# A nanobody against nitrogen regulatory protein P-II

The surface this nanobody covers on nitrogen regulatory protein P-II, from a Candidatus Manganitrophaceae bacterium, consists mainly of two helical stretches and a loop, with charged side chains surrounding small nonpolar ones. All structures and outcomes here are computed, and no experiment backs them.

Target sequence: MMKCLTLIVAASAKRDLADRLRTIEVVEGFTILSCEGHRSETQHDAFLSVRDRVVGYVPRVRVDVILEDEEVKVVIKALKKSFFTDDEDRTRIGIWFVSDIQAFGEI

Starting nanobody: QVQLVETGGGLVQAGGSLRLSCAASGREFRYYARAWFRQAPGTEREFVALITYRGRTYYADSVKGRFVISRDNDKNMAYLQMNSLKSEDTAIYYCGASLVILLPDGSPEVLEYYWGQGTQVTVSS

The predicted pose of the binder on its target:
Amino acid sequence: MMKCLTLIVAASAKRDLADRLRTIEVVEGFTILSCEGHRSETQHDAFLSVRDRVVGYVPRVRVDVILEDEEVKVVIKALKKSFFTDDEDRTRIGIWFVSDIQAFGEI
Amino acid sequence: QVQLVETGGGLVQAGGSLRLSCAASGREFRYYARAWFRQAPGTEREFVALITYRGRTYYADSVKGRFVISRDNDKNMAYLQMNSLKSEDTAIYYCGASLVILLPDGSPEVLEYYWGQGTQVTVSS
């Protein structure tokens, strides 16, 4: 049973996340897409960086990792222990979620 | 609950061989590195061998060339073939399952580990 693990993180974390994924043996590969983060118009958004206020969005990357169902828990745990929690000054960097894959094949 | 169960310990003469086996419960642990540690009375537990999910192996200097670690991922089993045993190899042998990442220099960084109850190996002269 195949799953897609998706991580959406700040674009500034792209290299570190990619490097970390390469250290996890069950990860055979991943795909990175550049994207934009958009928030509702609130006072909290007014305290974003000067760049983010000027352009009206937050640069993000979306990373998709295709995994067997049993591998998903292993990868998430490795990221939690080696990437999400090893940043003494880093705040929360994004979200992740898991999607079912109805069908999977190679071209 | 994770459970790791060692078998194959016993009494053997110096120069002899033993094969230890380790069964792990819990399907996620088939993706963990598997390891063996040992502890003799009055000493600290020492590293013996580790094998990663994809089969990369690491050995303590004291056992290189004599011990061979292997695994069967489908059966969630790990093995330690111990050859040319010496009296210094007498110890309780613990199997382990370790969540590791592989650093660029090829060394493993252990993020999490679990241990079994141990099996006694006694090497008589």

Residues are numbered sequentially along each chain, not by an antibody scheme. The binder's CDR1 faces the target's Glu70 and its helical neighbours, CDR2 meets the loop around Glu25, and CDR3 spans Arg20, Thr23 and the stretch from Lys77 to Ser82. Each design adds mutations to the incumbent, the best design so far, and is compared with it.

## Design 1: CDR1

With tryptophan in place of the binder's Glu28 and glutamine in place of its Tyr32, the modelled interface deteriorates sharply. Glu28 only grazes the target's Lys73 and Val74, while Tyr32 hydrogen-bonds to Lys77. The variant cannot be placed reliably, so neither mutation can be singled out. The starting nanobody remains the incumbent.

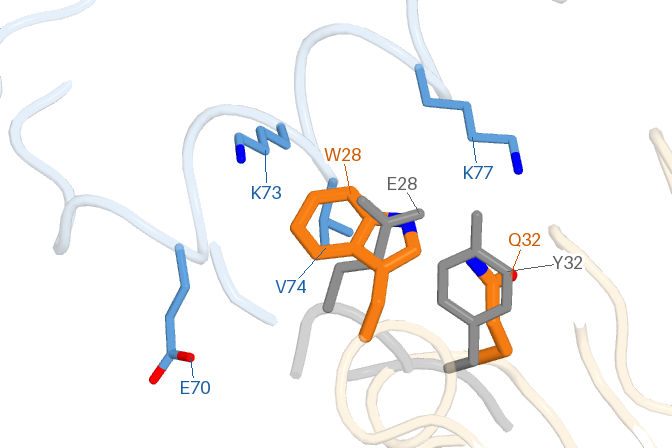
Tryptophan in place of binder Glu28 and glutamine in place of Tyr32, near target Lys73, Val74 and Lys77, with old side chains gray, new ones orange and target residues blue. These views use one predicted model apiece and draw its polar contacts as dashes; some don't hold up in repeat predictions, and the text doesn't count them.

## Design 2: all three CDRs

Tyrosine in place of Arg30, histidine in place of Tyr31, leucine in place of Arg54 and serine in place of Leu102 are predicted to be severely damaging. No dependable pose emerges. The arginines form salt bridges with the target's Glu70 and Glu28, respectively, so removing their charge from this acidic surface plausibly contributes.

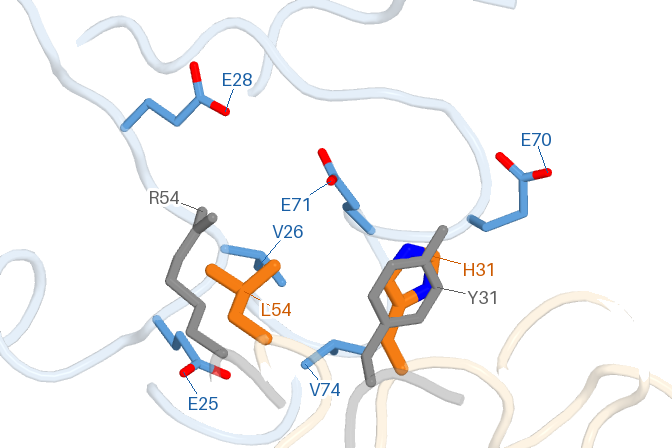
Histidine in place of Tyr31 and leucine in place of Arg54, with target Glu25, Glu28 and Glu70.

## Design 3: position 101

Leucine in place of Ile101 makes the modelled interaction stronger. Both isomers rest against the target's Arg20 and Thr23, so the contacts do not explain the gain. Leucine branches farther from the backbone and may settle more comfortably here. This design becomes the incumbent.

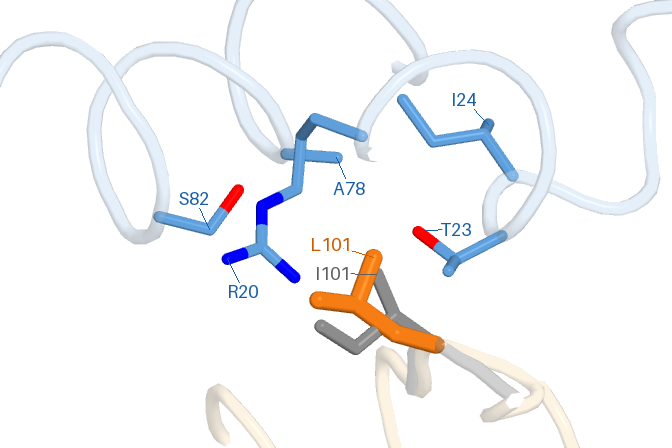
Leucine in place of Ile101, beside target Arg20 and Thr23.

## Design 4: CDR1 and CDR3

The modelled interaction gets much weaker with phenylalanine in place of Tyr31, proline in place of Tyr32, aspartate in place of Leu101 and asparagine in place of Leu111. The hydroxyls available to the target's Glu70 and Lys77 disappear, and two nonpolar packing residues turn polar. Without a credible pose, these possible costs cannot be separated.

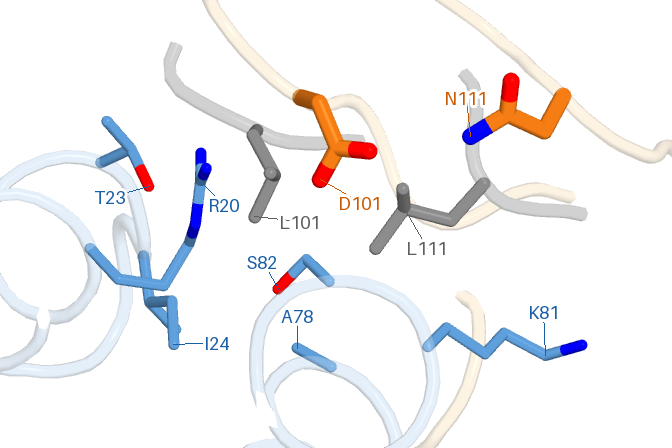
Aspartate in place of Leu101 and asparagine in place of Leu111, laid onto the earlier design's pose near target Thr23, Ala78 and Lys81.

## Design 5: CDR1 and CDR3

Lysine in place of Tyr31, glutamine in place of Leu101, histidine in place of Leu102 and glutamine in place of Leu111 make the modelled interface deteriorate badly. The binding position becomes uncertain. In the incumbent, Tyr31 lies across the target's Val26, Glu70, Glu71 and Val74. Lysine suits the glutamates in charge but lacks the ring's broad face, and the loss of three leucines probably costs packing too.

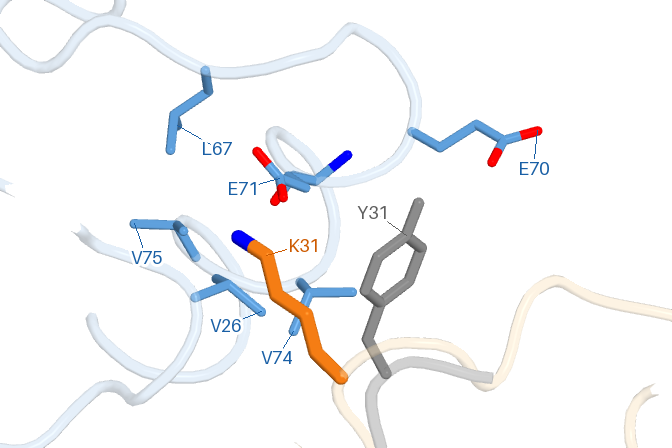
Lysine in place of Tyr31, laid onto the earlier design's pose near target Val26, Glu70, Glu71 and Val74.

## Design 6: positions 101 and 102

Valine in place of Leu101 with phenylalanine in place of Leu102 is predicted to be very damaging. The incumbent's Leu102 makes a backbone-to-backbone hydrogen bond with the target's Thr23 and leans on Glu25. The variant has no trustworthy pose, which suggests that shape matters here as well as hydrophobicity.

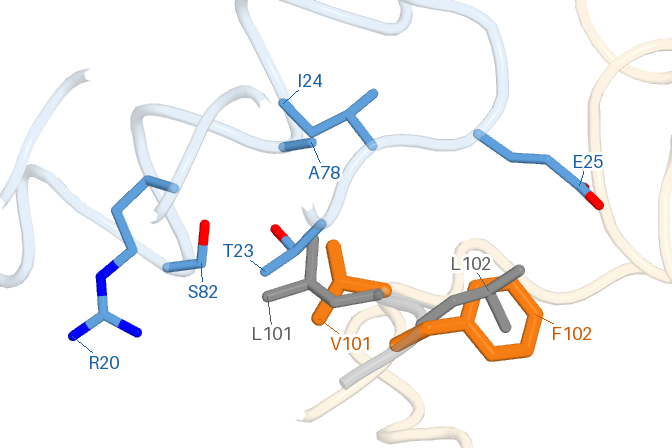
Valine in place of Leu101 and phenylalanine in place of Leu102, near target Arg20, Thr23 and Glu25.

## Design 7: all three CDRs

With tyrosine in place of Phe29, serine in place of Thr52, lysine in place of Arg54 and methionine in place of Tyr113, the modelled interface improves. Ser52 keeps the hydrogen bond to the target's Glu25, and Lys54 preserves arginine's contacts with Glu25 and its salt bridge to the target's Glu28. Positions 29 and 113 make no lasting contact before or after.

The binder's Tyr53 now also packs against Glu25, although its Glu112 loses a salt bridge to Lys81. Slimmer CDR2 side chains may let that loop sit closer, but no mutation is isolated. All four pass into the new incumbent.

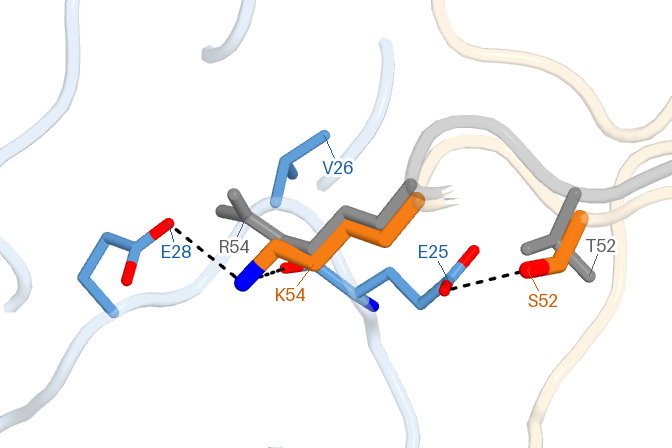
Lysine in place of Arg54 and serine in place of Thr52, facing target Glu25, Val26 and Glu28.

## Design 8: position 103

Tyrosine in place of Leu103 is predicted to be tolerated, with essentially no change. Leucine just brushes the target's Thr23, whereas the ring packs against it. That extra contact seems to add little by itself, and the incumbent keeps leucine.

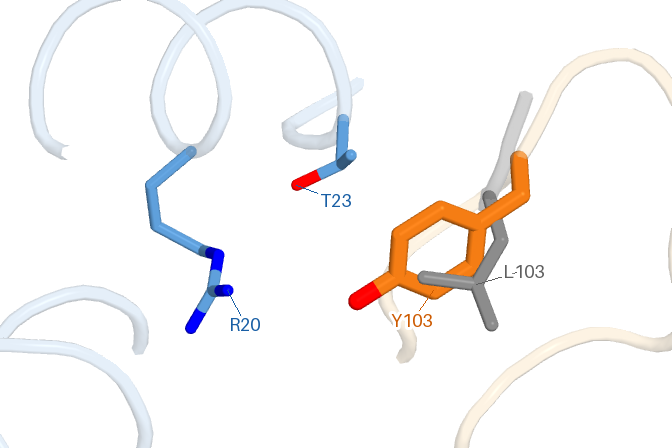
Tyrosine in place of Leu103, beside target Arg20 and Thr23.

## Design 9: position 101

Valine in place of Leu101 makes the modelled interaction weaker. The shorter side chain still meets the target's Thr23 but no longer reaches Arg20. Length therefore seems to matter here, alongside the shape that distinguishes leucine from isoleucine.

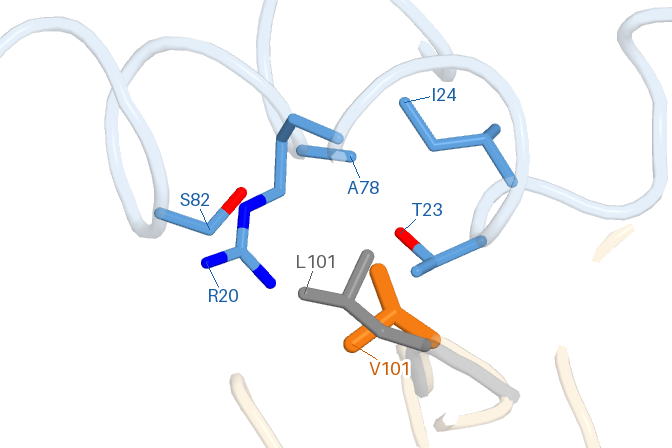
Valine in place of Leu101, near target Arg20 and Thr23.

## Design 10: positions 28 and 100

The modelled interface deteriorates greatly with tryptophan in place of the binder's Glu28 and threonine in place of its Val100. In this incumbent, Glu28 forms a salt bridge with the target's Lys73. Tryptophan packs against Lys73 and Glu70 but cannot pair charges, and Thr100 loses valine's faint touch on Thr23. The binder's Tyr114 gains a hydrogen bond to Lys77, while Tyr53 stops packing on Glu25. The lost salt bridge is a plausible, unproven cause.

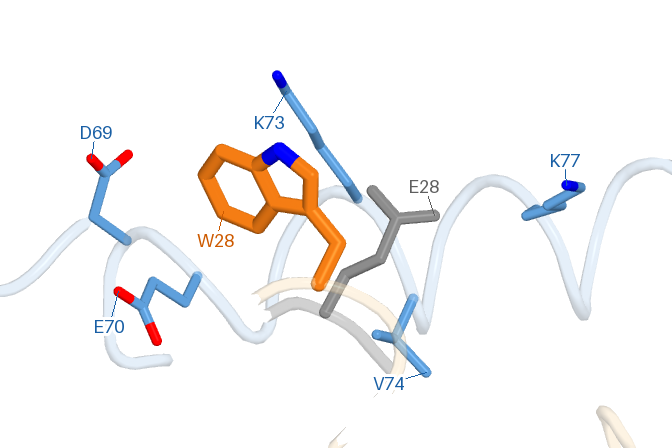
Tryptophan in place of binder Glu28, near target Glu70 and Lys73.

## Design 11: positions 101 and 102

Phenylalanine in place of Leu101 and isoleucine in place of Leu102 leave the modelled interaction far weaker. Ile102 keeps leucine's contacts, while Phe101 extends to the target's Ile24, Ala78 and Ser82. The binder's Glu109 and Glu112 gain salt bridges to Arg20 and Lys81, but Leu111 loses Ser82. The ring may crowd Leu111, and more contacts need not mean a better fit.

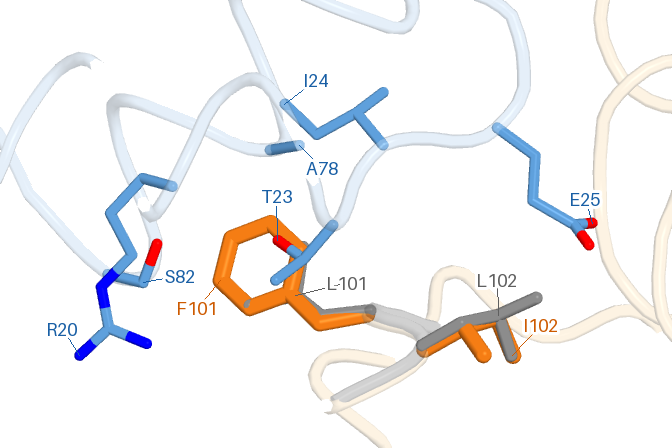
Phenylalanine in place of Leu101 and isoleucine in place of Leu102, with target Thr23, Ile24, Ala78 and Ser82.

## Design 12: all three CDRs

Serine in place of Tyr31, tyrosine in place of Lys54, methionine in place of Leu102 and glutamine in place of Leu103 are predicted to be damaging. Of its predecessor's contacts, Ser31 retains only the target's Val74, and Tyr54 gives up the salt bridge to the target's Glu28 and a hydrogen bond to Glu25. The CDR3 substitutions keep their contacts, though Leu111 slips off Ser82. The losses at 31 and 54 are the likelier explanation.

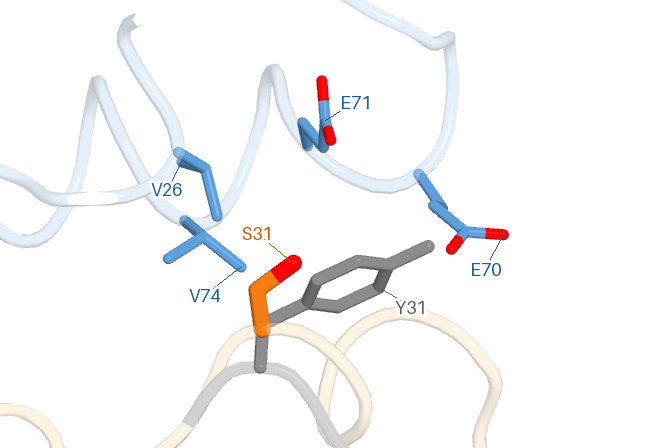
Serine in place of Tyr31, near target Val26, Glu70, Glu71 and Val74.

## Design 13: positions 102 and 103

Isoleucine in place of Leu102 with tyrosine in place of Leu103 is predicted to be advantageous. Ile102 maintains the backbone bond to the target's Thr23 and the packing on Glu25. Tyr103 packs on Thr23 and now hydrogen-bonds to Arg20, and the binder's Glu112 regains its salt bridge with Lys81. Tyrosine alone made no difference in design 8, so isoleucine may help by positioning the loop. The pair joins the incumbent.

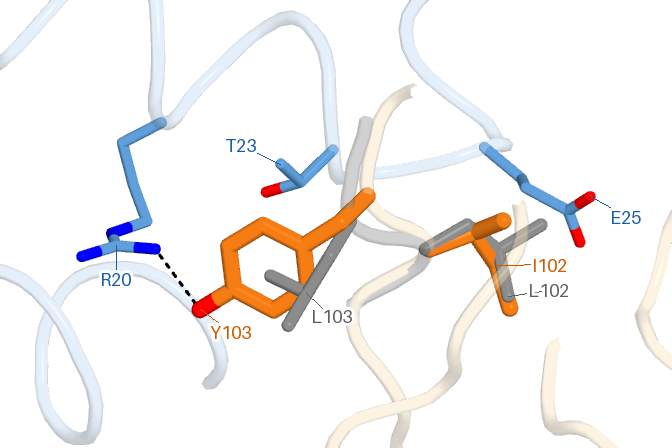
Isoleucine in place of Leu102 and tyrosine in place of Leu103, with target Arg20, Thr23 and Glu25.

## Design 14: positions 27 and 111

With glutamine in place of Arg27 and histidine in place of Leu111, the modelled interaction gets much weaker. Gln27 abandons arginine's salt bridge to the target's Glu70, and His111 keeps Lys81 but loses Ala78 and Ser82. The bonds from the binder's Tyr31 to Glu70 and Glu112 to Lys77 also break, apparently outweighing a new salt bridge from Glu109 to Arg20.

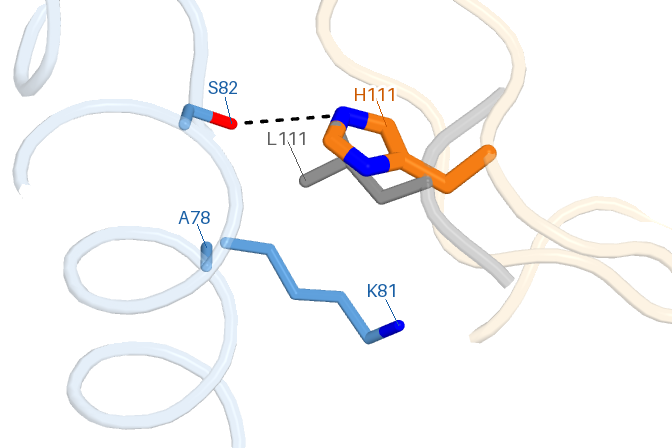
Histidine in place of Leu111, near target Ala78, Lys81 and Ser82.

## Design 15: CDR1 and CDR3

Leucine in place of the binder's Glu28, alanine in place of Leu101, phenylalanine in place of Ile102 and arginine in place of Tyr103 make the modelled interface deteriorate steeply. Leu28 loses glutamate's light contacts, while Phe102 keeps isoleucine's. Ala101 falls short of the target's Arg20, and Arg103, possibly repelled by that same residue, makes no steady contact. The binder's Tyr31, Tyr32 and Tyr53 also lose contacts, suggesting widespread loosening.

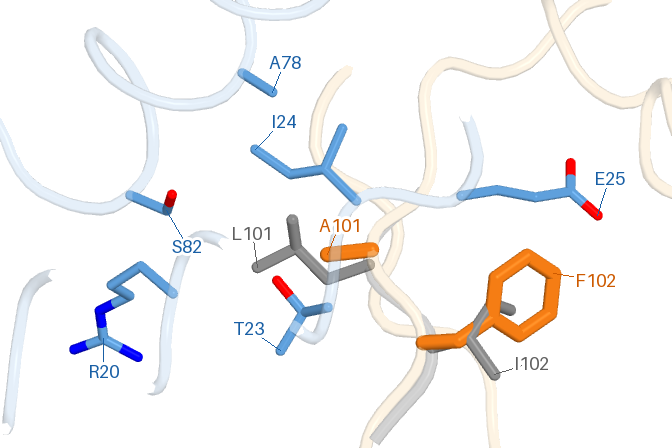
Phenylalanine in place of Ile102 and alanine in place of Leu101, near target Arg20, Thr23 and Glu25.

## Design 16: CDR2 and CDR3

Phenylalanine in place of Tyr53, glycine in place of Lys54, glutamine in place of Tyr103 and phenylalanine in place of Leu111 are predicted to be highly damaging. Positions 53 and 54 keep their backbone bonds to the target's Glu25 but stop packing on it, and the salt bridge to its Glu28 vanishes. Gln103 loses the hydrogen bond to Arg20, and Phe111 touches only Lys81. Backbone bonds alone seem insufficient to sustain the CDR2 contact.

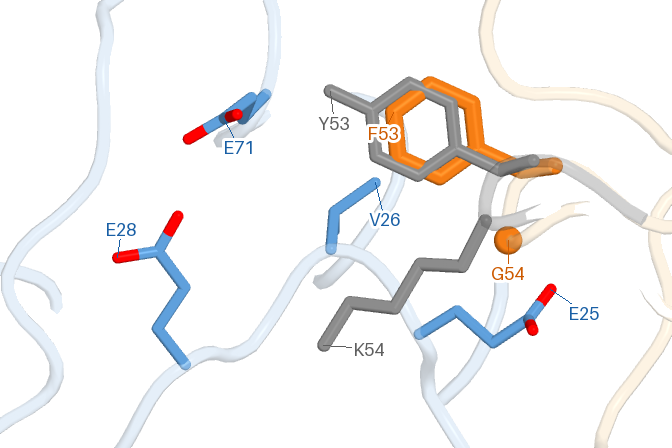
Phenylalanine in place of Tyr53 and glycine in place of Lys54, facing target Glu25, Val26 and Glu28.

## Design 17: positions 99 and 111

The modelled interaction gets far weaker with tyrosine in place of Leu99 and phenylalanine in place of Leu111. Both leucines rest on the target's Ala78, with Leu99 also touching Lys77 and Leu111 touching Lys81 and Ser82. Two rings may be too bulky here, though the variant has no reliable pose to confirm it.

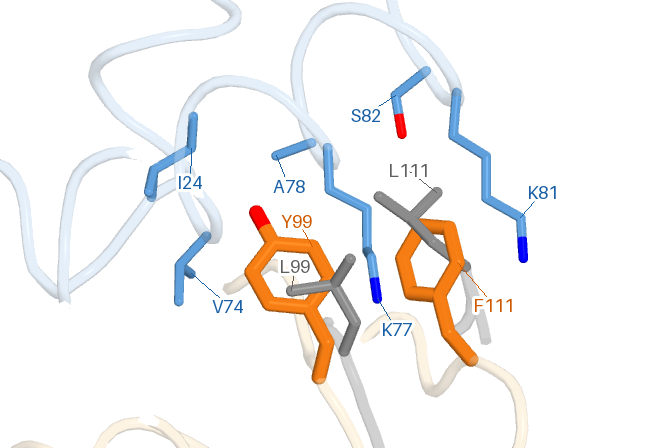
Tyrosine in place of Leu99 and phenylalanine in place of Leu111, around target Lys77, Ala78 and Lys81.

## What this target wants from a binder

Design 13, which also carries the mutations of designs 3 and 7, is the best overall. Its modelled interface is confidently placed and much improved over the start.

Final nanobody: QVQLVETGGGLVQAGGSLRLSCAASGREYRYYARAWFRQAPGTEREFVALISYKGRTYYADSVKGRFVISRDNDKNMAYLQMNSLKSEDTAIYYCGASLVLIYPDGSPEVLEMYWGQGTQVTVSS

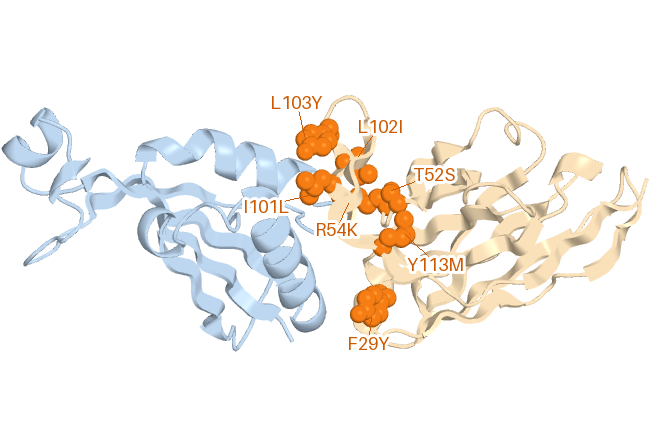
The final complex, with the target pale blue, the binder pale orange and side chains that differ from the start as orange spheres.

The predictions favor complementary charges around a nonpolar center. The binder's Arg27 and Arg30 pair with the target's Glu70, Lys54 with its Glu28, and Glu112 with its Lys77 and Lys81. Tyrosines at 31, 32, 53 and 103 combine packing with hydrogen bonds, and a small hydroxyl side chain at 52 serves the target's Glu25.

In CDR3, the predictions favor medium-sized aliphatic residues: leucine at 99, 101 and 111, and isoleucine at 102 alongside Tyr103. They argue against shortening residue 101, putting aromatic or polar side chains at these aliphatic positions, or removing charged partners, including the binder's Glu28. The preference for Leu101 is the best supported, since most of the others rest on mutations made together.